# Fitting a nanobody to a YhcH/YjgK/YiaL family protein

The target, a YhcH/YjgK/YiaL family protein from Bacillota: MMIDTLNNIEQLANMGSHFQKAIHFIKNTDLSQLESGKYPIDGENVFAVISEYETKGLEQGAWEAHRKYSDIQCIMVGQEKMGYCNVNEMVMKEDYNEENDIFFLEGQGDFFTVKEGMFAYFAPEDAHMPCISVNTPQNVKKLVVKVLIKE

The starting nanobody, 122 residues long: QVQLVESGGGSVQAGGSLRLSCAASGSSISDYTMGWYRQAPGKQRELVAAIAVAGRTVYADFVKGRFTISRDNAKNTVYLQMNSLKPEDTAVYYCKAVNLLPRSRDEKDYYWGQGTQVTVSS

In silico complex, binder last:
């Protein structure tokens, strides 16, 4: 797990060629011009999802993790809290959904505020709870780049 | 590959106790989240208790306080201590092993045991 400013995104480049493609997209695309939707970067190996939503209370949040893809989550507009915990502290709440590459998990963790111009990196061992309100519900525009773990 | 074999089931009077064991072979369970599930006739299989790799436990609302899940990684075994049993606890109890991390293509995401019958008489 890593949380930092986008100015430091190149630190992920050492993790492989799929991460290098993700970083290239993040740095060289005018994200303000893109609407919500799914954008291929390298077929199914690297793709982006842009979404807009209102943040929610902690009681409406869900712990999740992924098997196939790592997440690079970039806040474009607004801010949210993201929860983190290692999956070794978690139990499975629902069976793995292979179509959506998602577990839902039960447990507890620590929360961090992620703001405009920041990113959070989550590997498969990183359970996370995104989209949580800092204080009150607010609108967020977020980019998630999915990076396939095995080339 | 993990194989799971449950034991310790049987018949008991209401208010009694049973201890279920789930013995694993083929691989160590130390990297697995372990759980007990049950299925009564005509009902869906439901979670009873689960224990994380790091030892955190979770219980279904209907069994919390009466049952205790534990693991002994050295013996490759998971236990369910069931106290104050009720007729409503009558079911087949299944052990499940889940790895939440990526594995090789030849490994499954989870493994089930064959189940052990628990019958609680009034």
């Amino acid at each position: 797990m890593m949380i930092d400013t986008l100015n430091n995104i190149e630190q992920l480049a050492n993790m492989g060629s799929h991460f290098q493609k993700a970083i290239h997209f993040i740095k060289n695309t005018d994200l303000s011009q893109l609407e919500s939707g799914k954008y291929p970067i390298d077929g199914e190996n690297v793709f982006a999802v842009i979404s807009e939503y209102e943040t929610k209370g902690l009681e409406q949040g869900a712990w999740e993790a992924h098997r196939k893809y790592s997440d690079i989550q970039c806040i474009m507009v607004g801010q949210e809290k993201m929860g983190y915990c290692n999956v070794n502290e978690m139990v499975m709440k629902e069976d793995y959904n292979e179509e959506n590459d998602i577990f839902f998990l039960e447990g507890q963790g620590d929360f961090f505020t992620v703001k405009e111009g920041m990113f959070a990196y989550f590997a498969p061992e990183d359970a996370h709870m995104p989209c949580i309100s800092v204080n009150t519900p607010q609108n967020v525009k977020k980019l998630v780049v999915k990076v396939l773990i095995k080339e | 590959q993990v194989q799971l074999v449950e034991s310790g089931g049987g018949s008991v009077q209401a208010g009694g106790s049973l201890r279920l064991s789930c013995a694993a072979s083929g691989s160590s369970i130390s990297d697995y989240t372990m759980g007990w599930y049950r299925q009564a006739p005509g009902k869906q299989r439901e979670l009873v208790a689960a224990i994380a790799v790091a030892g955190r436990t979770v219980y279904a609302d209907f069994v919390k306080g009466r049952f205790t899940i534990s693991r002994d990684n050295a013996k490759n075994t998971v236990y369910l201590q069931m106290n104050s049993l009720k007729p409503e606890d009558t079911a087949v109890y299944y052990c499940k092993a889940v790895n939440l991390l990526p594995r090789s293509r030849d490994e499954k995401d989870y493994y089930w045991g064959q189940g052990t019958q628990v019958t609680v008489s009034s």

Let us begin with the site, numbering each chain sequentially rather than by an antibody scheme. The binder's CDR2 lay along the target's short helical stretch, V87 to E89, and the loop residues M90 and V91. CDR3 reached the target's hydrophobic V87, M92, F103 and L105, as well as the charged R67, D95 and E125.

Every structure and effect here was computed, by predicting the complex and evaluating its interface, and none was measured. Each round was compared with the parent sequence, the best design up to that point.

## A to M at position 52, N to G at position 99

With these opening mutations, the modelled interface deteriorated sharply. In CDR2, A52 had rested against the target's E89 and M90, while N99 in CDR3 had hydrogen-bonded through its backbone to target R67. The variant had no reliable pose. Methionine may have been too large, or glycine too flexible, but the pair could not be separated.

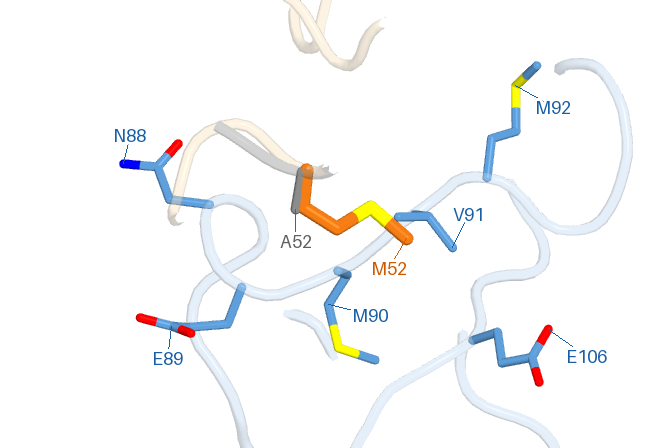
A to M at position 52, laid onto the earlier pose near target E89, M90 and V91, with the old side chain gray, the new one orange and target residues blue. Each close-up shows one of several predicted models, with close polar atoms joined by dashes; the text counts only contacts that most of the models share.

## I to L at position 51

This CDR2 mutation left the prediction essentially unchanged. Both isomers only grazed the target's V91, so their shape probably mattered little to the interface. Binder V58 lost its contact with target E106 at no evident cost, and the parent sequence stayed.

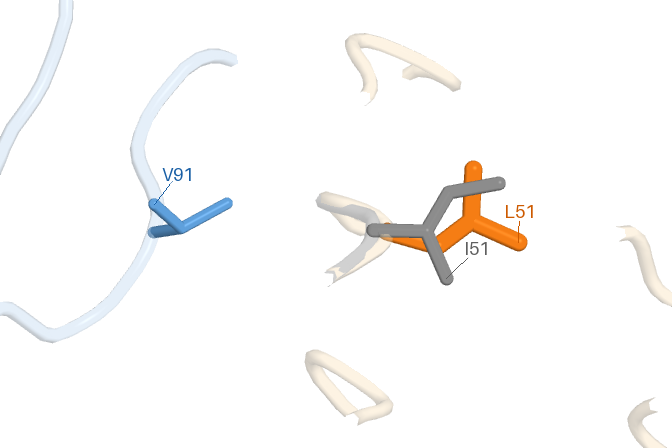
I to L at position 51, beside target V91.

## A to F at position 50, A to V at position 52

The pair made a far poorer predicted binder. These CDR2 alanines had fitted against the target, A50 at V91 and A52 at E89 and M90, and with both enlarged the model found no convincing placement. Crowding seemed plausible, since both variants with a larger residue at 52 fared badly, though neither tested it alone.

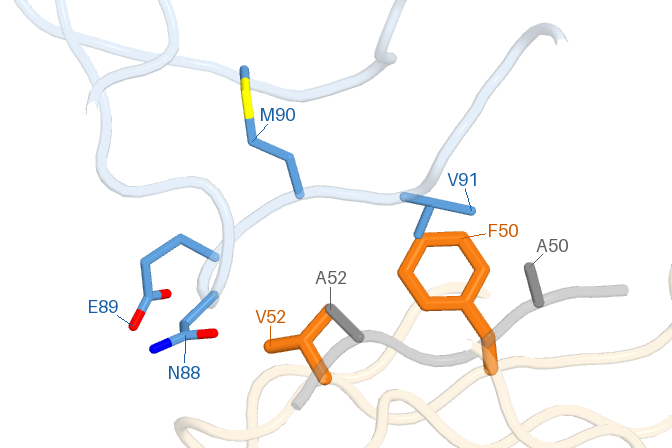
A to F at position 50 and A to V at position 52, with target N88, E89, M90 and V91.

## V to S at position 98

Here the predicted effect was neutral. Valine in CDR3 had leaned on the target's M92, whereas the smaller, polar serine made no lasting contact, and binder L100 also slipped off target V87. Those contacts were apparently dispensable in this setting. The parent sequence kept its valine.

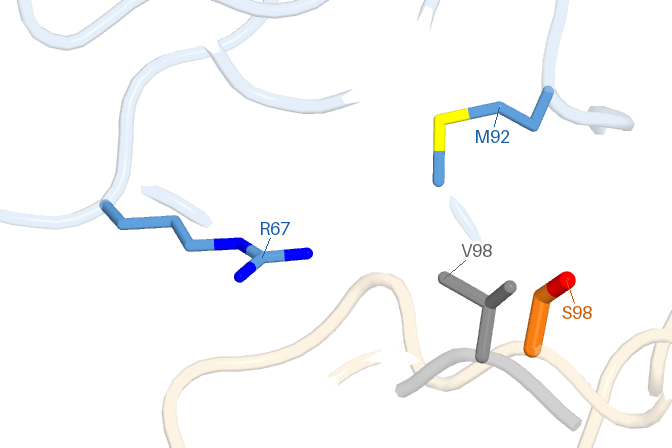
V to S at position 98, with target R67 and M92.

## K to E at position 108, D to Y at position 109

With these two CDR3 mutations, the modelled interface improved. Binder D109 had formed a salt bridge with target R67. Tyrosine gave that up, but lay against the target's R67, Y96 and E98 and hydrogen-bonded to E98. At binder position 108, lysine had made no stable contact, and glutamate just brushed R67.

The ring's broader surface may have helped, as may removing a positive charge near an arginine. Neither mutation could claim the credit alone, and both entered the parent sequence.

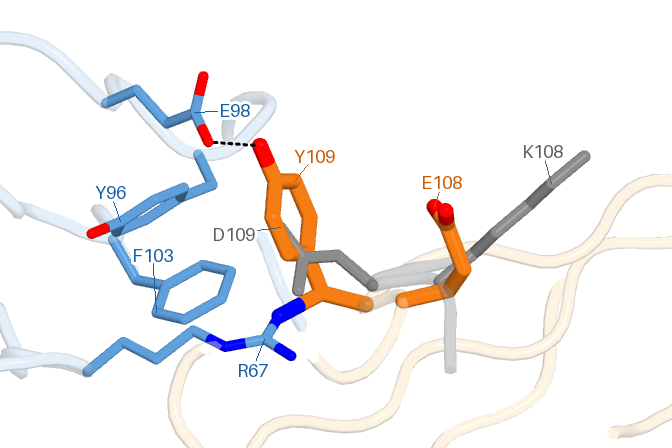
K to E at position 108 and D to Y at position 109, with target R67, Y96, E98 and F103.

## T to A at position 33

This CDR1 mutation gave a better predicted binder and was carried forward. Threonine had pressed against the target's V91, while alanine only skimmed M90. The contacts did not explain the gain, although removing a branched, polar side chain might have eased the fit against this loop.

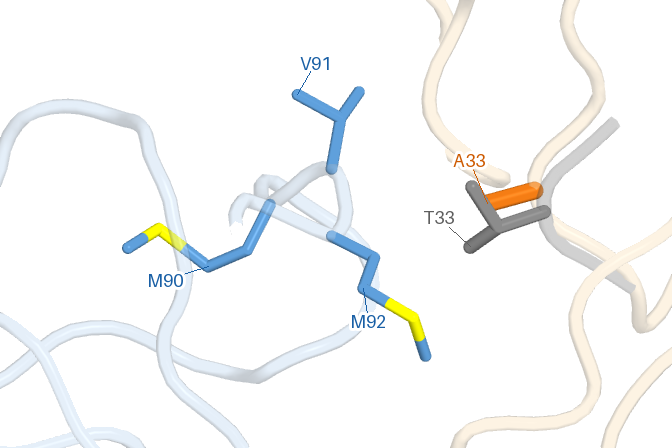
T to A at position 33, facing target M90, V91 and M92.

## L to Y at position 100

The predicted effect was negative, so leucine stayed. It had nestled from CDR3 against the target's V87, F103 and L105. Tyrosine kept those partners, reached M92, and hydrogen-bonded to the backbone of M90 and M92. Why would extra contacts not help? Perhaps this hydrophobic patch suited a compact aliphatic group better than a rigid ring with a polar tip.

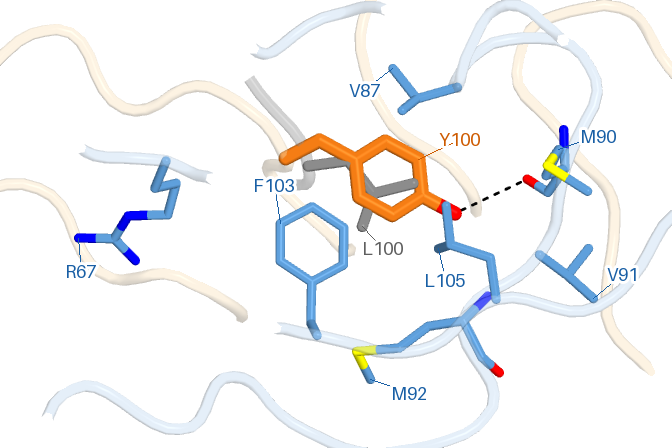
L to Y at position 100, among target V87, M90, M92, F103 and L105.

## L to R at position 100

Arginine made the nanobody far less likely to bind, by the model, and no dependable pose emerged. It replaced leucine's contacts with the target's V87, F103 and L105 by a long, charged side chain that would be costly to bury there. Together with tyrosine, this suggested a preference for something nonpolar and leucine-sized.

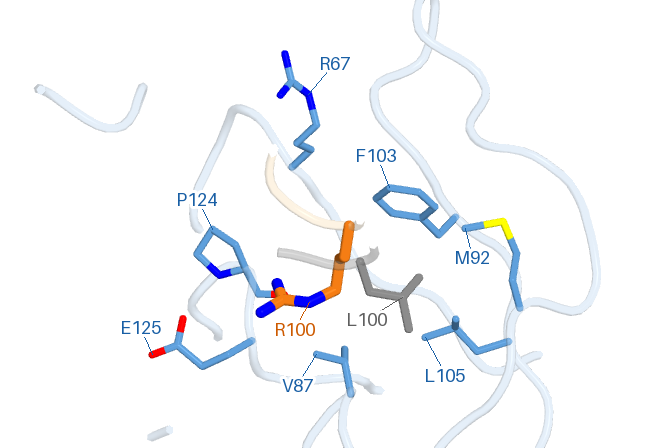
L to R at position 100, with target V87, M92, F103, L105 and their neighbours.

## L to Y at position 100, R to K at position 105

The modelled interface deteriorated, and neither mutation was kept. Tyrosine again added target M92 to leucine's partners and hydrogen-bonded to its backbone. Further along CDR3, binder R105 had only grazed target E151, and lysine found no steady partner. Tyrosine had already been unfavorable alone, so this said little about lysine.

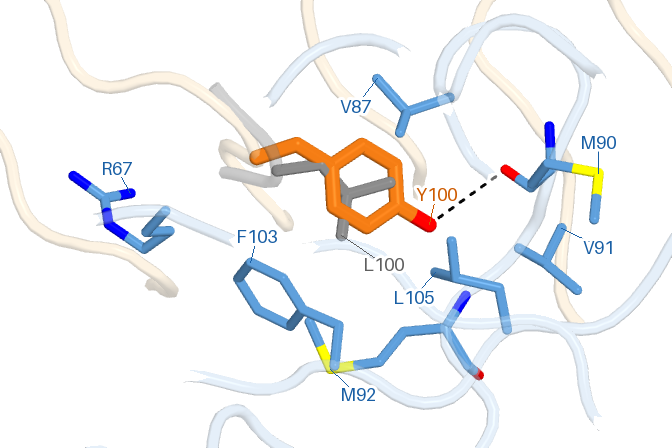
L to Y at position 100, with target V87, M92, F103 and L105.

## P to L at position 102

The predicted effect of this CDR3 mutation was positive, and it joined the parent sequence. Proline had rested on the target's R67, whereas leucine hydrogen-bonded to it through the backbone. Binder S104 gained a backbone hydrogen bond to R67 too, and binder R105 formed hydrogen bonds with the target's I149 and E151, although binder L101 lost touch with target P124.

Proline restricts the backbone, so releasing it plausibly let the loop settle differently. The benefit may have owed more to that than to leucine's side chain.

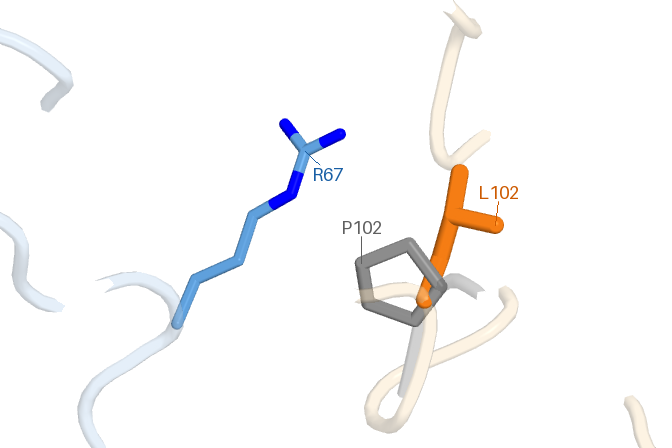
P to L at position 102, beside target R67.

## A to E at position 50, A to I at position 54

These CDR2 mutations had a strongly negative predicted effect, leaving no trustworthy pose. A50 had sat against the target's V91, an unpromising neighbour for a charge. A54 had touched target E89 and shared a backbone hydrogen bond with N88, which bulky isoleucine might have disturbed. Either mutation could have been responsible.

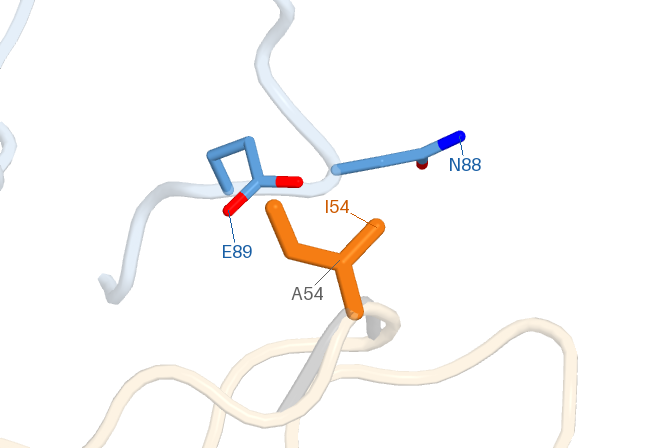
A to I at position 54, laid onto the earlier pose beside target N88 and E89.

## A to N at position 54, R to Y at position 105

The result was a poorer predicted binder. Asparagine preserved alanine's backbone bond to target N88 and its contact with E89. The larger change was in CDR3, where binder R105 had lain against the target's L148, hydrogen-bonded to the backbone of I149 and formed a salt bridge with E151. Tyrosine exchanged all that for contact with target K68. This loss was the likelier cause, though it was not isolated.

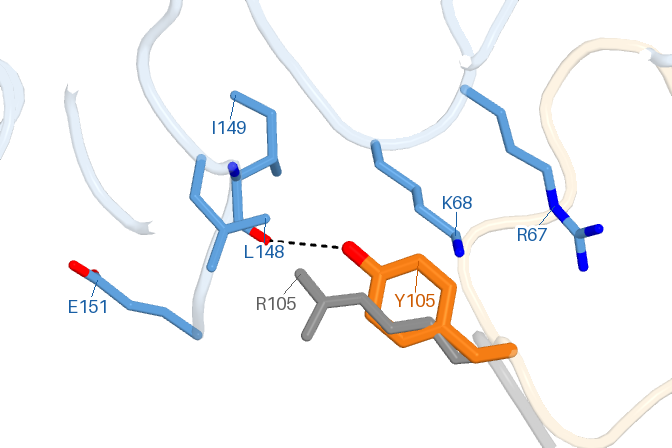
R to Y at position 105, with target K68, L148, I149 and E151.

## R to A at position 56

By the model, binding was about as likely as before, and the parent sequence stood. In CDR2, arginine had made a salt bridge with target E89 and a hydrogen bond to its backbone, while alanine merely brushed E89 and V91. An exposed salt bridge competes with water, which could explain why it was so easily spared.

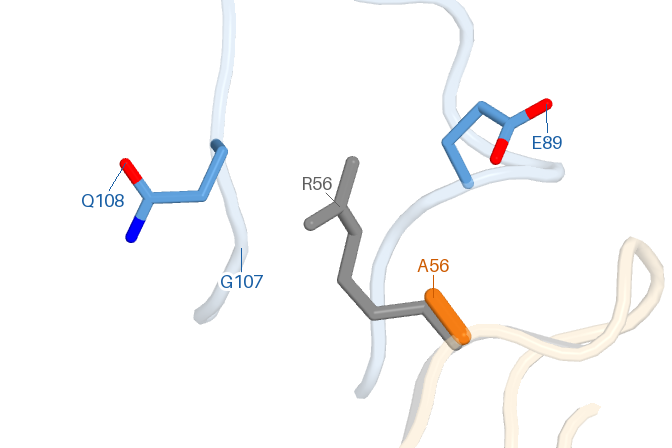
R to A at position 56, with target E89, G107 and Q108.

## V to S at position 53

The modelled interface deteriorated with this CDR2 mutation. Valine had lain against target N88, and their backbones had been hydrogen-bonded. Serine still bonded to the backbone of N88 but lost the packing. Binder A54 and L100 gained contacts, yet far away binder R105 lost its hydrogen bonds to the target's I149 and E151. Valine may therefore have helped position the whole nanobody, and it was retained.

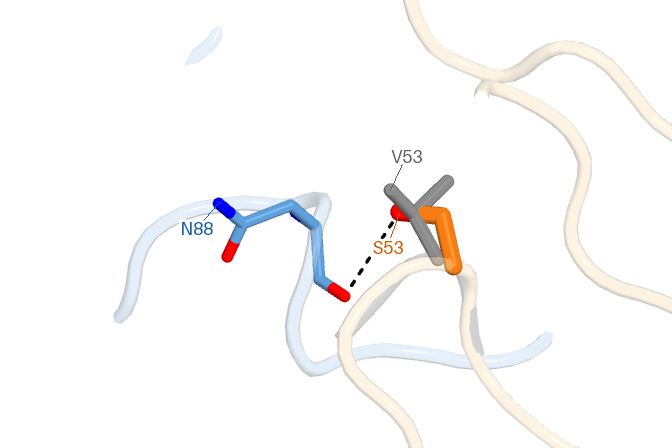
V to S at position 53, beside target N88.

## L to F at position 101, L to D at position 102

This CDR3 pair was much less likely to bind, by the model. Binder L101 had touched the target's V87 and E125, but phenylalanine reached only E125. Aspartate traded the backbone bond to target R67 for a salt bridge, while binder S104 and R105 lost their backbone bonds to target R67 and E151. The loop had probably shifted, through either mutation or both.

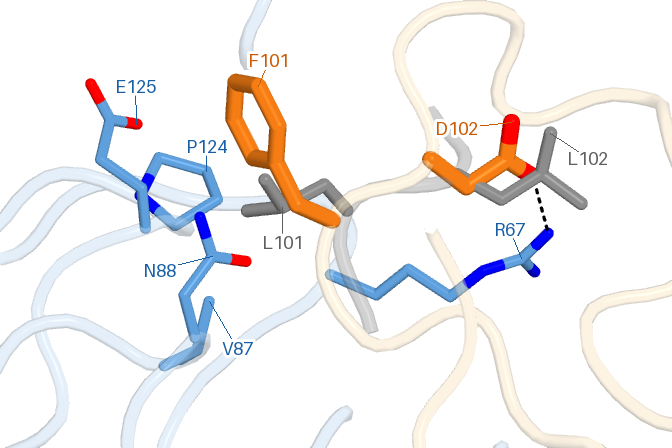
L to F at position 101 and L to D at position 102, with target R67, V87, P124 and E125.

## The final design and what the target wants

The best design overall: QVQLVESGGGSVQAGGSLRLSCAASGSSISDYAMGWYRQAPGKQRELVAAIAVAGRTVYADFVKGRFTISRDNAKNTVYLQMNSLKPEDTAVYYCKAVNLLLRSRDEEYYYWGQGTQVTVSS

It carried T to A at position 33, P to L at position 102, K to E at position 108 and D to Y at position 109. It was a far better predicted binder than the start, with a confidently modelled interface.

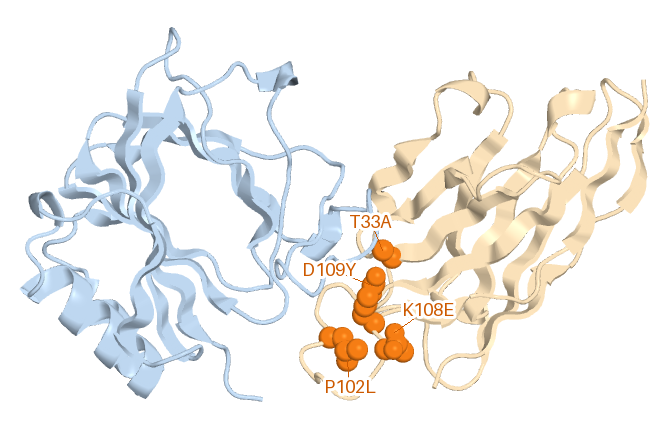
The final complex, with the target pale blue, the binder pale orange and the side chains that differ from the start as orange spheres.

So what did the predictions favor? Against the target's N88 to V91, they favored a compact binder surface: alanine at 33, valine over serine at 53, and backbone hydrogen bonds from 53 and 54 to N88. Alanines at 50, 52 and 54 looked safest, although their larger replacements were tested only in pairs.

In CDR3, they favored leucine at 100 for the patch formed by target V87, F103 and L105, with leucine at 101 alongside. They also favored leucine over proline at 102, with the loop's backbone bonded to target R67 and arginine at 105 reaching target I149 and E151. Tyrosine at 109, introduced with glutamate at 108, ended up against the target's Y96 and F103.

Binder positions 51, 56 and 98 tolerated the mutations tried. The things to avoid, by these predictions, were tyrosine or arginine at 100, added bulk where CDR2 lay close to the target, and changes that cost CDR3 its backbone hydrogen bonds, even in exchange for a salt bridge.